Engineer: The target is a bacterial tRNA (guanosine(18)-2'-O)-methyltransferase.

Target sequence: MKKISIKNLEPLLTISRIKRIDKVLSKRSKGISVLLEDIYQGHNISAVLRTCDNLGIQNIYIVQNSNKINLSKGVSLGSEKWVTLNTKKSNETKKAFILRLKKEGYKIISTVPPYKKKSQTIEDFKIKKKMVIAFGNEEKGLSQEILGESDSFINIPMDGFNESYNISVSCAIIMNQIISQAKKQNKLTYLNKKEMNDLRLEWYIKSIRNSSKVIKNLMKKK

Starting nanobody, numbered sequentially along the chain: EVQLQESGGGLVQAGGSLRLSCAASGSISRNSLMGWYRQAPGKQREVVAVILYDGITLYVDSVKGRFTISRDNAKNTVYLQMNSLKPEDTAVYYCNVKDLRLNKRSEWGKGTLVTVSS

Folding the sequences together gives this model.
């Protein structure tokens, strides 16, 4: 069995990889997050994860009745490695999960079509430092359990014949606007040093594991 | 779902040994990271040792050479053999498992108290 000090992981990585990890960690944020309720199509979940990774959103909340999360690897492109998935437990109700988030200080902001519920447009919405933006099922939208616990509601104005965007597109439009405004207003909370160090360990291990397999294969060919 | 059950904590004199065990129920993937963390009074929780499914082990410097992490994949159990214990090792020790493929937030055990008297 190999015994390796945690701080000795860096020599096992390229300098380029270490610099990339440091740059990405310095831009990760925690106060503004995404919640997905009952999103079962893998391409939709995968697209949301990729969007969150690119926007620096570290925490994604998953509320569904199944413990299985299906991903489309061609869509996610490995972005699931770099974001944190916070799932509802099987023995926990959706309401209990939302109440735990509220107890942690989150405002619950639910996305709704403008015709179903009075809501603010994304352009008029006032940014909060700690909030979760909830996106609902592809066909049914958000459940009454989540809508009933919401602190406010937002919509995307639409001028066409269609009454909705694809859920991954809605997430990209809303979250890009919110993150951009949060940066402008100094309302984006970045990870602290402890949180960054915990993720650095995980990301180093993920990077080394792939390299170790390559090194093992090269040694077998001798 | 994974459920964690810890055992093996207790009171021991400096220089002594303890072996912690953590049994995991449910399915453990080949992408799992299992480990031990500790939280001393008034301190933040810190990593002590972690082990991958393929047996690679990592340690914090303060315990390297004194502590040994191991896992039995057939029993879904992770162990922490703690030798040459020091009073500064006094803490609540927590077991943790994490699926690195999905990067899911894992559940923590309830913790087991280790007290090292001088």
């Amino acid at each position: 069995m190999k015994k390796i000090s945690i701080k000795n992981l860096e020599p096992l990585l390229t300098i380029s990889r270490i610099k990339r990890i440091d740059k990405v960690l310095s831009k990760r944020s925690k106060g503004i997050s995404v919640l997905l309720e009952d999103i079962y199509q893998g391409h939709n979940i995968s697209a949301v994860l990729r969007t969150c990774d690119n926007l620096g959103i570290q925490n994604i909340y998953i509320v569904q009745n199944s413990n299985k999360i299906n991903l489309s690897k061609g869509v996610s492109l490995g972005s699931e490695k770099w974001v944190t998935l916070n799932t509802k437990k099987s023995n926990e109700t959706k309401k209990a999960f939302i109440l735990r988030l509220k107890k942690e200080g989150y405002k619950i902001i639910s996305t709704v079509p403008p015709y179903k519920k009075k809501s603010q447009t994304i352009e008029d919405f006032k940014i909060k430092k700690k909030m979760v933006i909830a996106f609902g099922n592809e066909e049914k939208g958000l459940s009454q359990e989540i809508l009933g616990e919401s602190d406010s509601f937002i919509n995307i104005p639409m001028d066409g014949f269609n009454e909705s965007y694809n859920i991954s597109v809605s997430c990209a439009i809303i979250m890009n606007q919110i993150i951009s405004q949060a940066k402008k207003q100094n309302k984006l909370t970045y990870l602290n040093k402890k949180e960054m160090n915990d993720l650095r360990l995980e990301w180093y291990i993920k990077s080394i594991r792939n390299s170790s397999k390559v090194i093992k294969n090269l040694m077998k060919k001798k | 779902e994974v459920q964690l059950q810890e055992s093996g904590g207790g009171l021991v004199q400096a220089g002594g040994s303890l072996r912690l065990s953590c049994a995991a129920s449910g399915s453990i993937s080949r992408n799992s990271l299992m480990g031990w963390y500790r939280q001393a009074p008034g301190k933040q929780r810190e990593v002590v040792a972690v082990i991958l499914y393929d047996g690679i082990t990592l340690y914090v410097d303060s315990v390297k050479g004194r502590f040994t992490i191991s896992r039995d994949n057939a029993k879904n159990t992770v162990y922490l053999q703690m030798n040459s214990l020091k009073p500064e090792d006094t803490a609540v020790y927590y077991c943790n498992v994490k699926d690195l493929r999905l990067n899911k937030r894992s559940e923590w055990g309830k913790g087991t108290l280790v007290t090292v008297s001088s």

Analyst: All structures and binding changes here come from a prediction model, and none is measured.

Engineer: Is complex formation favoured or disfavoured by isoleucine in place of Leu100, in CDR3?

Analyst: Disfavoured, in the prediction. Leucine rests against the target's Lys206 and hydrogen-bonds to it through the backbone. With isoleucine, the model cannot place the binder reliably. Branching so near the backbone may suit this loop poorly.

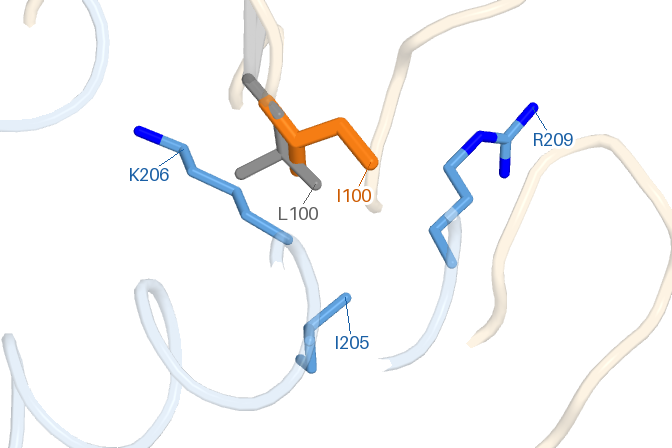
Isoleucine at 100 overlaid on the earlier pose near Ile205, Lys206 and Arg209, with the old side chain gray, the new orange and target residues blue. Each close-up shows one of several predicted models, with close polar atoms joined by dashes; only those that persist from model to model count as bonds in the text.

Engineer: Would ordering asparagine in place of Lys98, also in CDR3, give me a better binder?

Analyst: No, a far worse one is predicted. Lysine lies against the target's Glu202 and forms a salt bridge with it. Asparagine is shorter and neutral, and the binding mode becomes uncertain, which suggests that the charge pair matters.

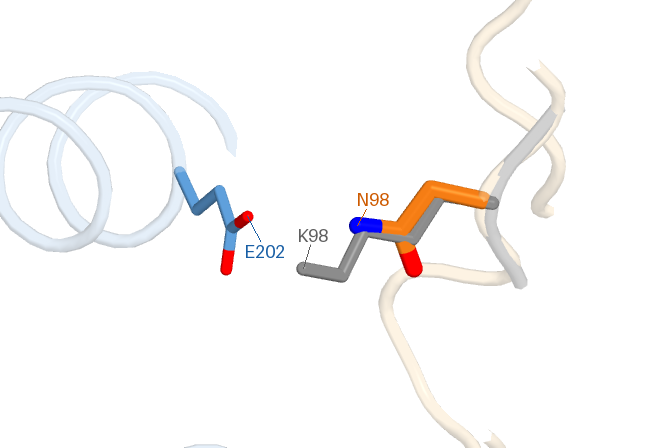
Asparagine at 98 overlaid on the earlier pose, with target Glu202.

Engineer: Is arginine in place of Lys98 bad news for binding?

Analyst: No, the prediction is neutral. Arginine keeps both the contact and the salt bridge with Glu202, so either long, positive side chain seems to serve. The incumbent retains lysine.

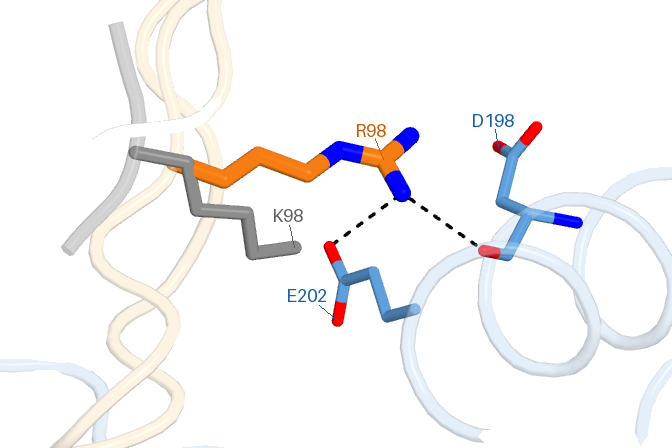
Arginine at 98, with target Asp198 and Glu202.

Engineer: Is the variant with lysine in place of Gly55, in CDR2, and tyrosine in place of Leu100 a poorer binder?

Analyst: Yes, far poorer by prediction. Gly55 has no consistent target contact, while Leu100 sits against the target's Lys206. The variant has no dependable placement. Lost glycine flexibility or the bulky ring could be responsible, but their effects cannot be separated.

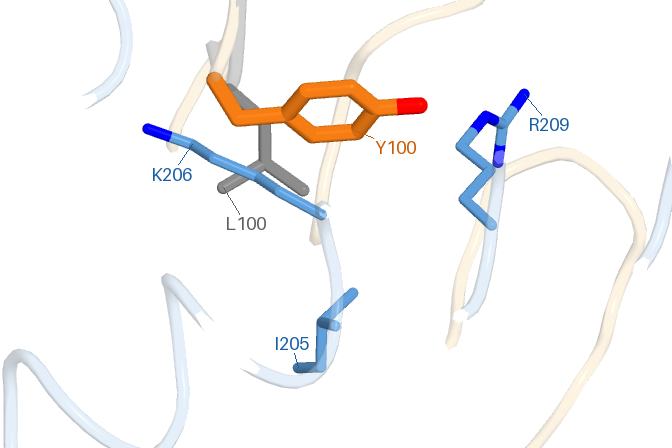
Tyrosine at 100 overlaid on the earlier pose, with target Ile205, Lys206 and Arg209.

Engineer: Is the variant with isoleucine in place of Lys104, in CDR3, going to bind worse?

Analyst: No, it is expected to bind better. Lysine only grazes the target's Asn67, Leu85 and Thr87, whereas isoleucine settles against Leu85. A hydrophobic side chain probably suits that leucine better than a charged one. The binder's Asp54 also gains a hydrogen bond to the target's Ser212. This becomes the incumbent.

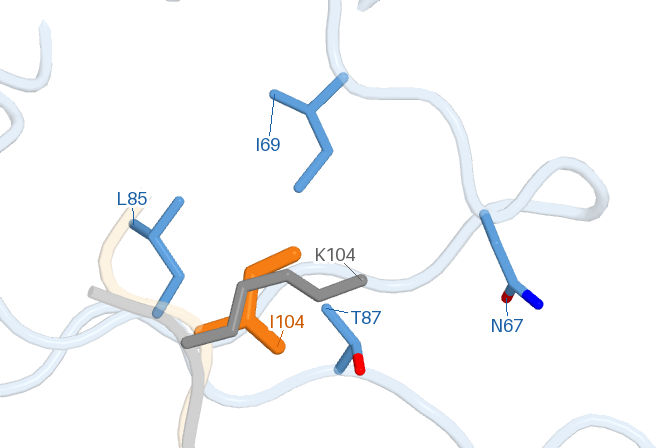
Isoleucine at 104, with target Asn67, Ile69, Leu85 and Thr87.

Engineer: Does aspartate in place of Asn103, in CDR3, favour or disfavour the complex?

Analyst: The model strongly disfavours it and finds no reliable pose. Asn103 hydrogen-bonds to the target's Lys206 and the Val83 backbone, and pairs main chain to main chain with Leu85. Aspartate has a similar shape but lacks the amide's hydrogen-bond donor, which may be what the target backbone needs.

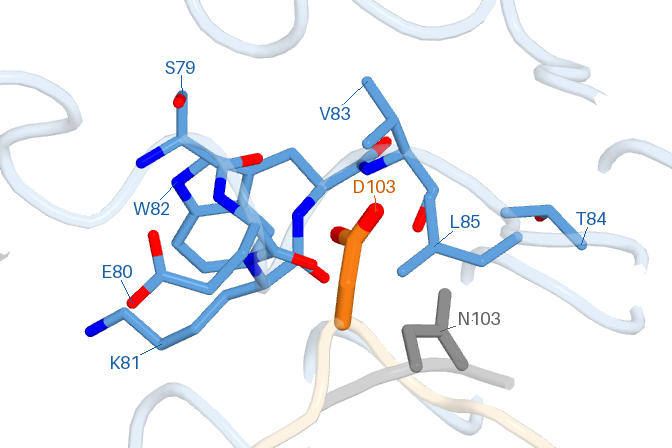
Aspartate at 103 overlaid on the earlier pose, with target residues Ser79 through Leu85.

Engineer: Would I get a better binder by ordering serine in place of Arg105, in CDR3?

Analyst: No, a worse one is expected. In the incumbent, arginine just brushes the target's Leu85 and Asn86, and serine makes no lasting contact. Elsewhere, the binder's Asp54 loses its salt bridge to the target's Lys216, so the cost may be indirect.

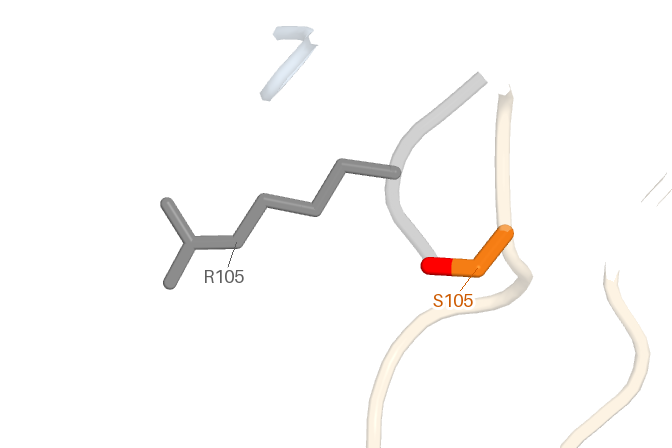
Serine at 105, with the old binder overlaid on the new pose and no target residue close enough to draw.

Engineer: Is lysine in place of Arg30, in CDR1, bad news?

Analyst: No, predicted binding is about the same. Neither residue holds a contact with the target in this comparison, and the charge is conserved. Arg30 stays.

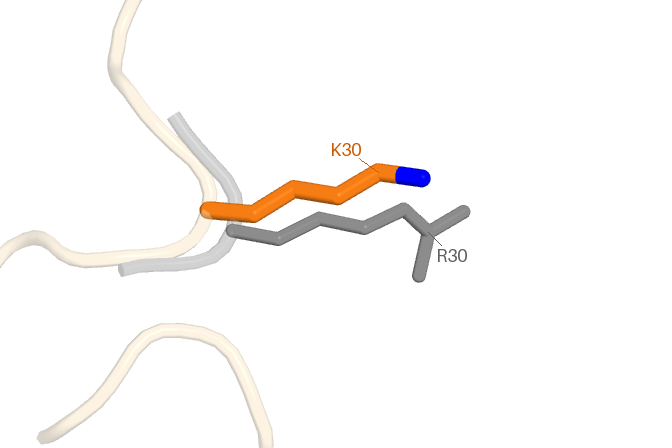
Lysine at 30, with no target residue close enough to draw.

Engineer: Does valine in place of Ile56, in CDR2, make a poorer binder than the incumbent?

Analyst: No, a better one in the model. Isoleucine touches the target's Ser212 and Lys216, and valine adds Ile215. The binder's Leu33 and Leu58 also reach the target's Glu202 and Leu201 respectively, although its Leu52 leaves Ile205. The smaller side chain may let CDR2 seat more snugly against this helix. Valine carries forward.

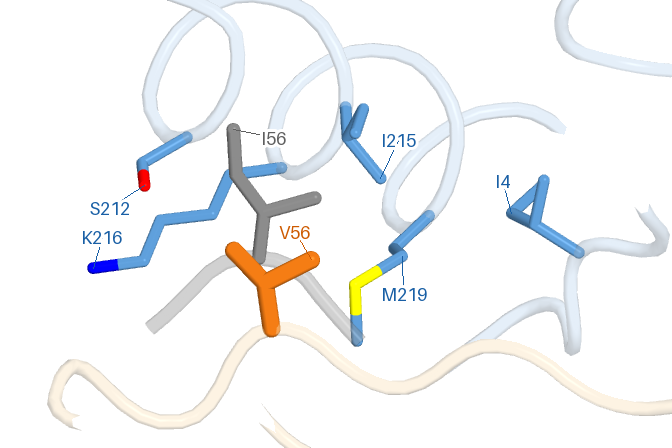
Valine at 56, with target Ile4, Ser212, Ile215, Lys216 and Met219.

Engineer: Will the variant with valine in place of Thr57, next along CDR2, bind worse?

Analyst: Yes, it is predicted to. Both residues only skim the target's Ile4 and Met219, and the binder's Leu33 loses its contact with Glu202 on the target. Valine swaps a hydroxyl for a methyl, but the contacts do not clearly explain the drop.

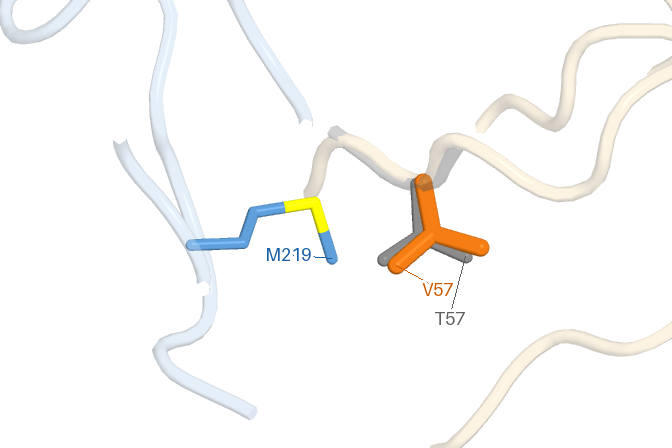
Valine at 57, with target Met219.

Engineer: Is the complex favoured or disfavoured by leucine in place of Val50 together with valine in place of Leu58, both in CDR2?

Analyst: Disfavoured, as modelled. Position 50 touches the target's Leu201 either way. Leu58 nestles among the target's Ile4, Leu9, Leu201 and Ile205, while valine reaches only Ser5. An underfilled hydrophobic patch is a plausible cause, though neither mutation is tested alone.

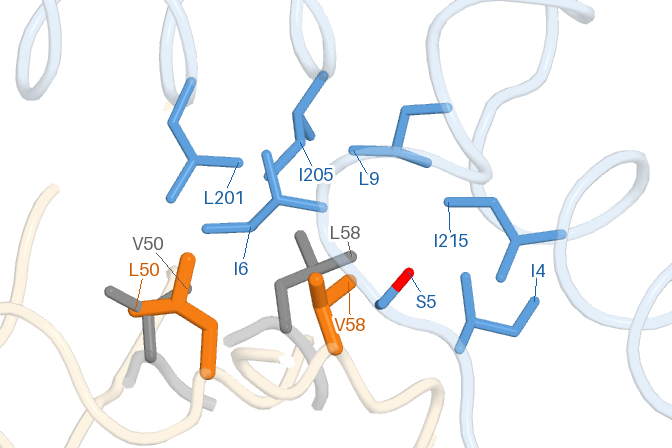
Valine at 58 and leucine at 50, with target residues including Ile4, Ser5, Leu9, Leu201 and Ile205.

Engineer: Would ordering histidine in place of Lys98 plus glutamate in place of Asn103 improve on what I have?

Analyst: No, predicted binding is far worse, and the pose is uncertain. Mostly neutral histidine is a poor substitute in the salt bridge to the target's Glu202. Glutamate cannot donate hydrogen bonds to the target's Lys81 and Val83 backbone, where asparagine now binds. Either change could account for the result.

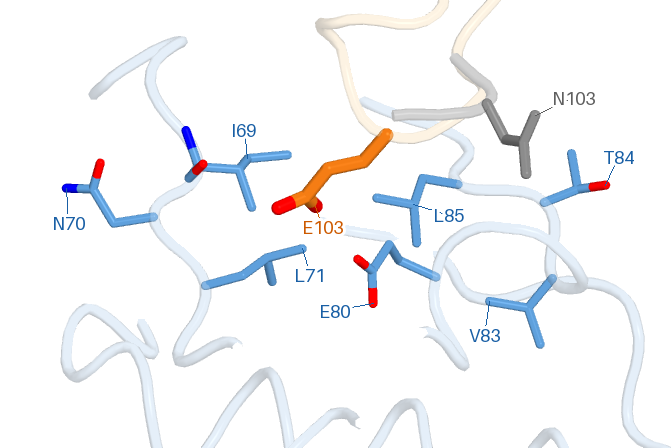
Glutamate at 103 overlaid on the earlier pose, with target residues including Glu80, Val83, Thr84 and Leu85.

Engineer: Is isoleucine in place of Leu58, with aspartate in place of Glu107 in CDR3, bad news for binding?

Analyst: No, good news: predicted binding rises. Ile58 keeps the target's Leu9, Leu201 and Ile205, and trades Ile4 for Ser5 and Ile6. Asp107 retains the salt bridge to the target's Arg100 and adds one to its Lys89, which glutamate only rests against. Either mutation could be helping, and both join the incumbent.

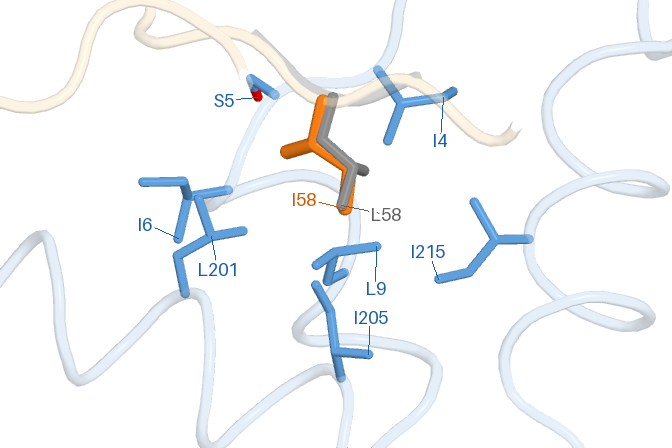
Isoleucine at 58, with target residues including Ser5, Ile6, Leu9, Leu201 and Ile205.

Engineer: Is the variant with valine in place of Ile28, in CDR1, and tyrosine in place of Ser106, in CDR3, a poorer binder?

Analyst: No, it is computed to be better, and becomes the incumbent. Position 28 has no regular target contact before or after. Ser106 has none either, and tyrosine only grazes the target's Thr87. The binder's Leu100 and Asn103 gain contacts with the target's Glu202 and Lys81 respectively, so CDR3 may settle differently, but the cause is unclear.

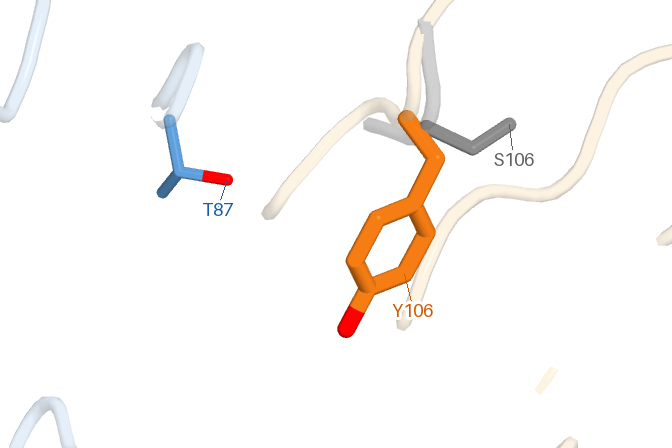
Tyrosine at 106, with target Thr87.

Engineer: Is leucine in place of Val56, with glutamate in place of Asp107, going to bind worse?

Analyst: Yes, far worse in the prediction. Leucine touches the same target residues as valine, but the nearby binder residue Asp54 loses contact with the target's Lys216. Glutamate keeps the salt bridge to the target's Arg100 and gives up the one to Lys89. Both side chains grow, and either may fit less well.

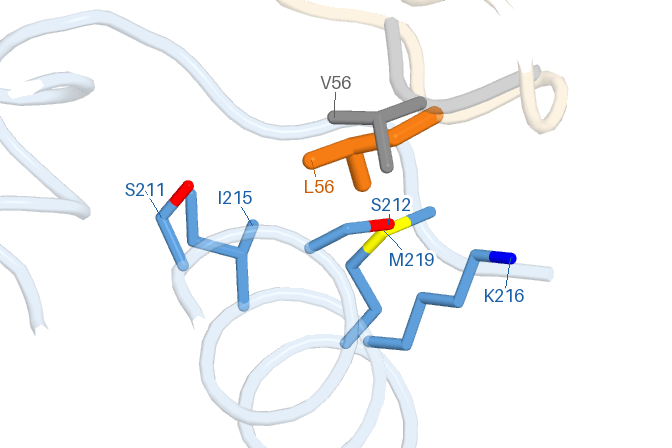
Leucine at 56, with target residues including Ser212, Ile215 and Lys216.

Engineer: Does tryptophan in place of Asn103 favour or disfavour complex formation?

Analyst: It is strongly disfavoured in the model. Tryptophan keeps its hydrogen bonds to the target's Lys81 and Leu85 backbone and lies against Glu202 and Lys206, but loses the bonds to Val83 and Lys206. The binder's Leu100 also loses its contacts, and Lys98 its hydrogen bond to the target's Thr84. The ring probably crowds out its neighbours.

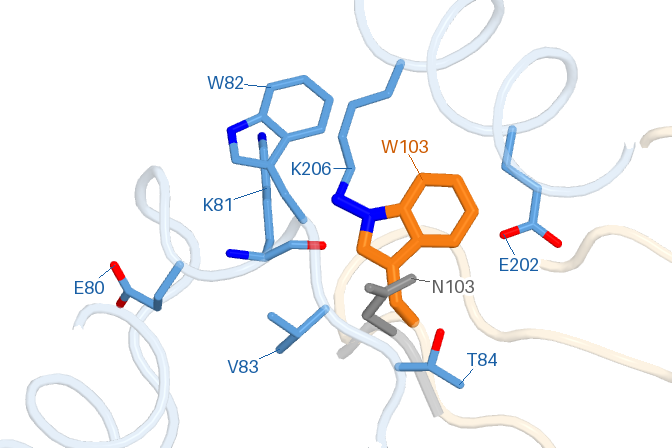
Tryptophan at 103, with target residues including Lys81, Val83, Thr84, Glu202 and Lys206.

Engineer: Would ordering methionine in place of Leu100 give me a better binder?

Analyst: No, an equivalent one is predicted. Like leucine, methionine lies against the target's Glu202 and Lys206, and small gains and losses elsewhere appear to balance. Its flexible chain may adapt to the same space. Leucine stays.

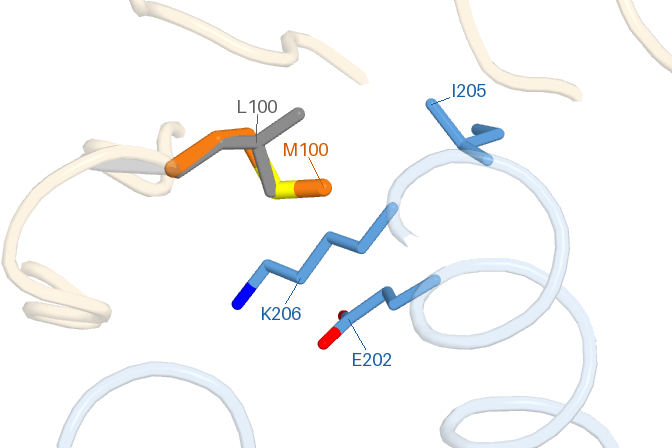
Methionine at 100, with target Glu202, Ile205 and Lys206.

Engineer: Which design comes out best overall?

Analyst: The incumbent carrying Val28, Val56, Ile58, Ile104, Tyr106 and Asp107. It is predicted to bind far better than the start, and the model is confident in its interface.

Final sequence: EVQLQESGGGLVQAGGSLRLSCAASGSVSRNSLMGWYRQAPGKQREVVAVILYDGVTIYVDSVKGRFTISRDNAKNTVYLQMNSLKPEDTAVYYCNVKDLRLNIRYDWGKGTLVTVSS

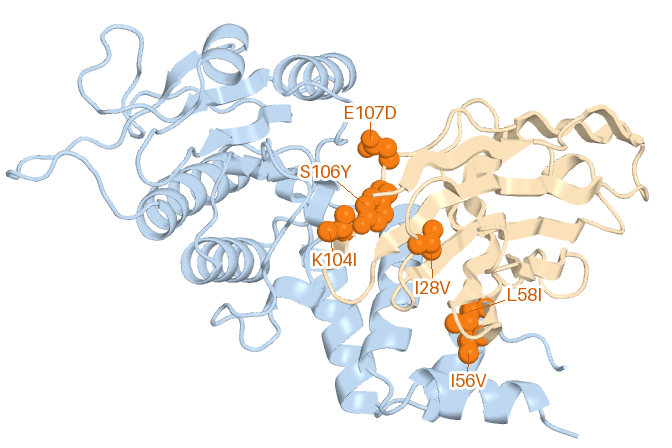
The final complex, with the target pale blue, the binder pale orange and side chains that differ from the start as orange spheres.

Engineer: What does this target want from a binder?

Analyst: In CDR3, the predictions favour lysine or arginine at 98 to pair with the target's Glu202, and leucine or methionine at 100 against its Lys206. They favour asparagine at 103 for bonding to the target's backbone, and hydrophobic isoleucine at 104 against its Leu85. Aspartate at 107 bridges the target's Lys89 and Arg100, though it is never tested alone.

In CDR2, they favour compact valine at 56 against the target helix carrying Ile215, beside the binder's Asp54, which pairs with the target's Lys216. Leucine or isoleucine at 58 fills the target's patch of Leu9, Leu201 and Ile205, while the binder's Tyr59 pairs with the backbone of the target's Ile4 and Ile6.

The predictions argue against losing the positive charge at 98, isoleucine at 100, and acidic or bulky residues at 103. They also favour keeping the binder's Thr57 and Arg105 over valine and serine, even where their direct contacts look slight.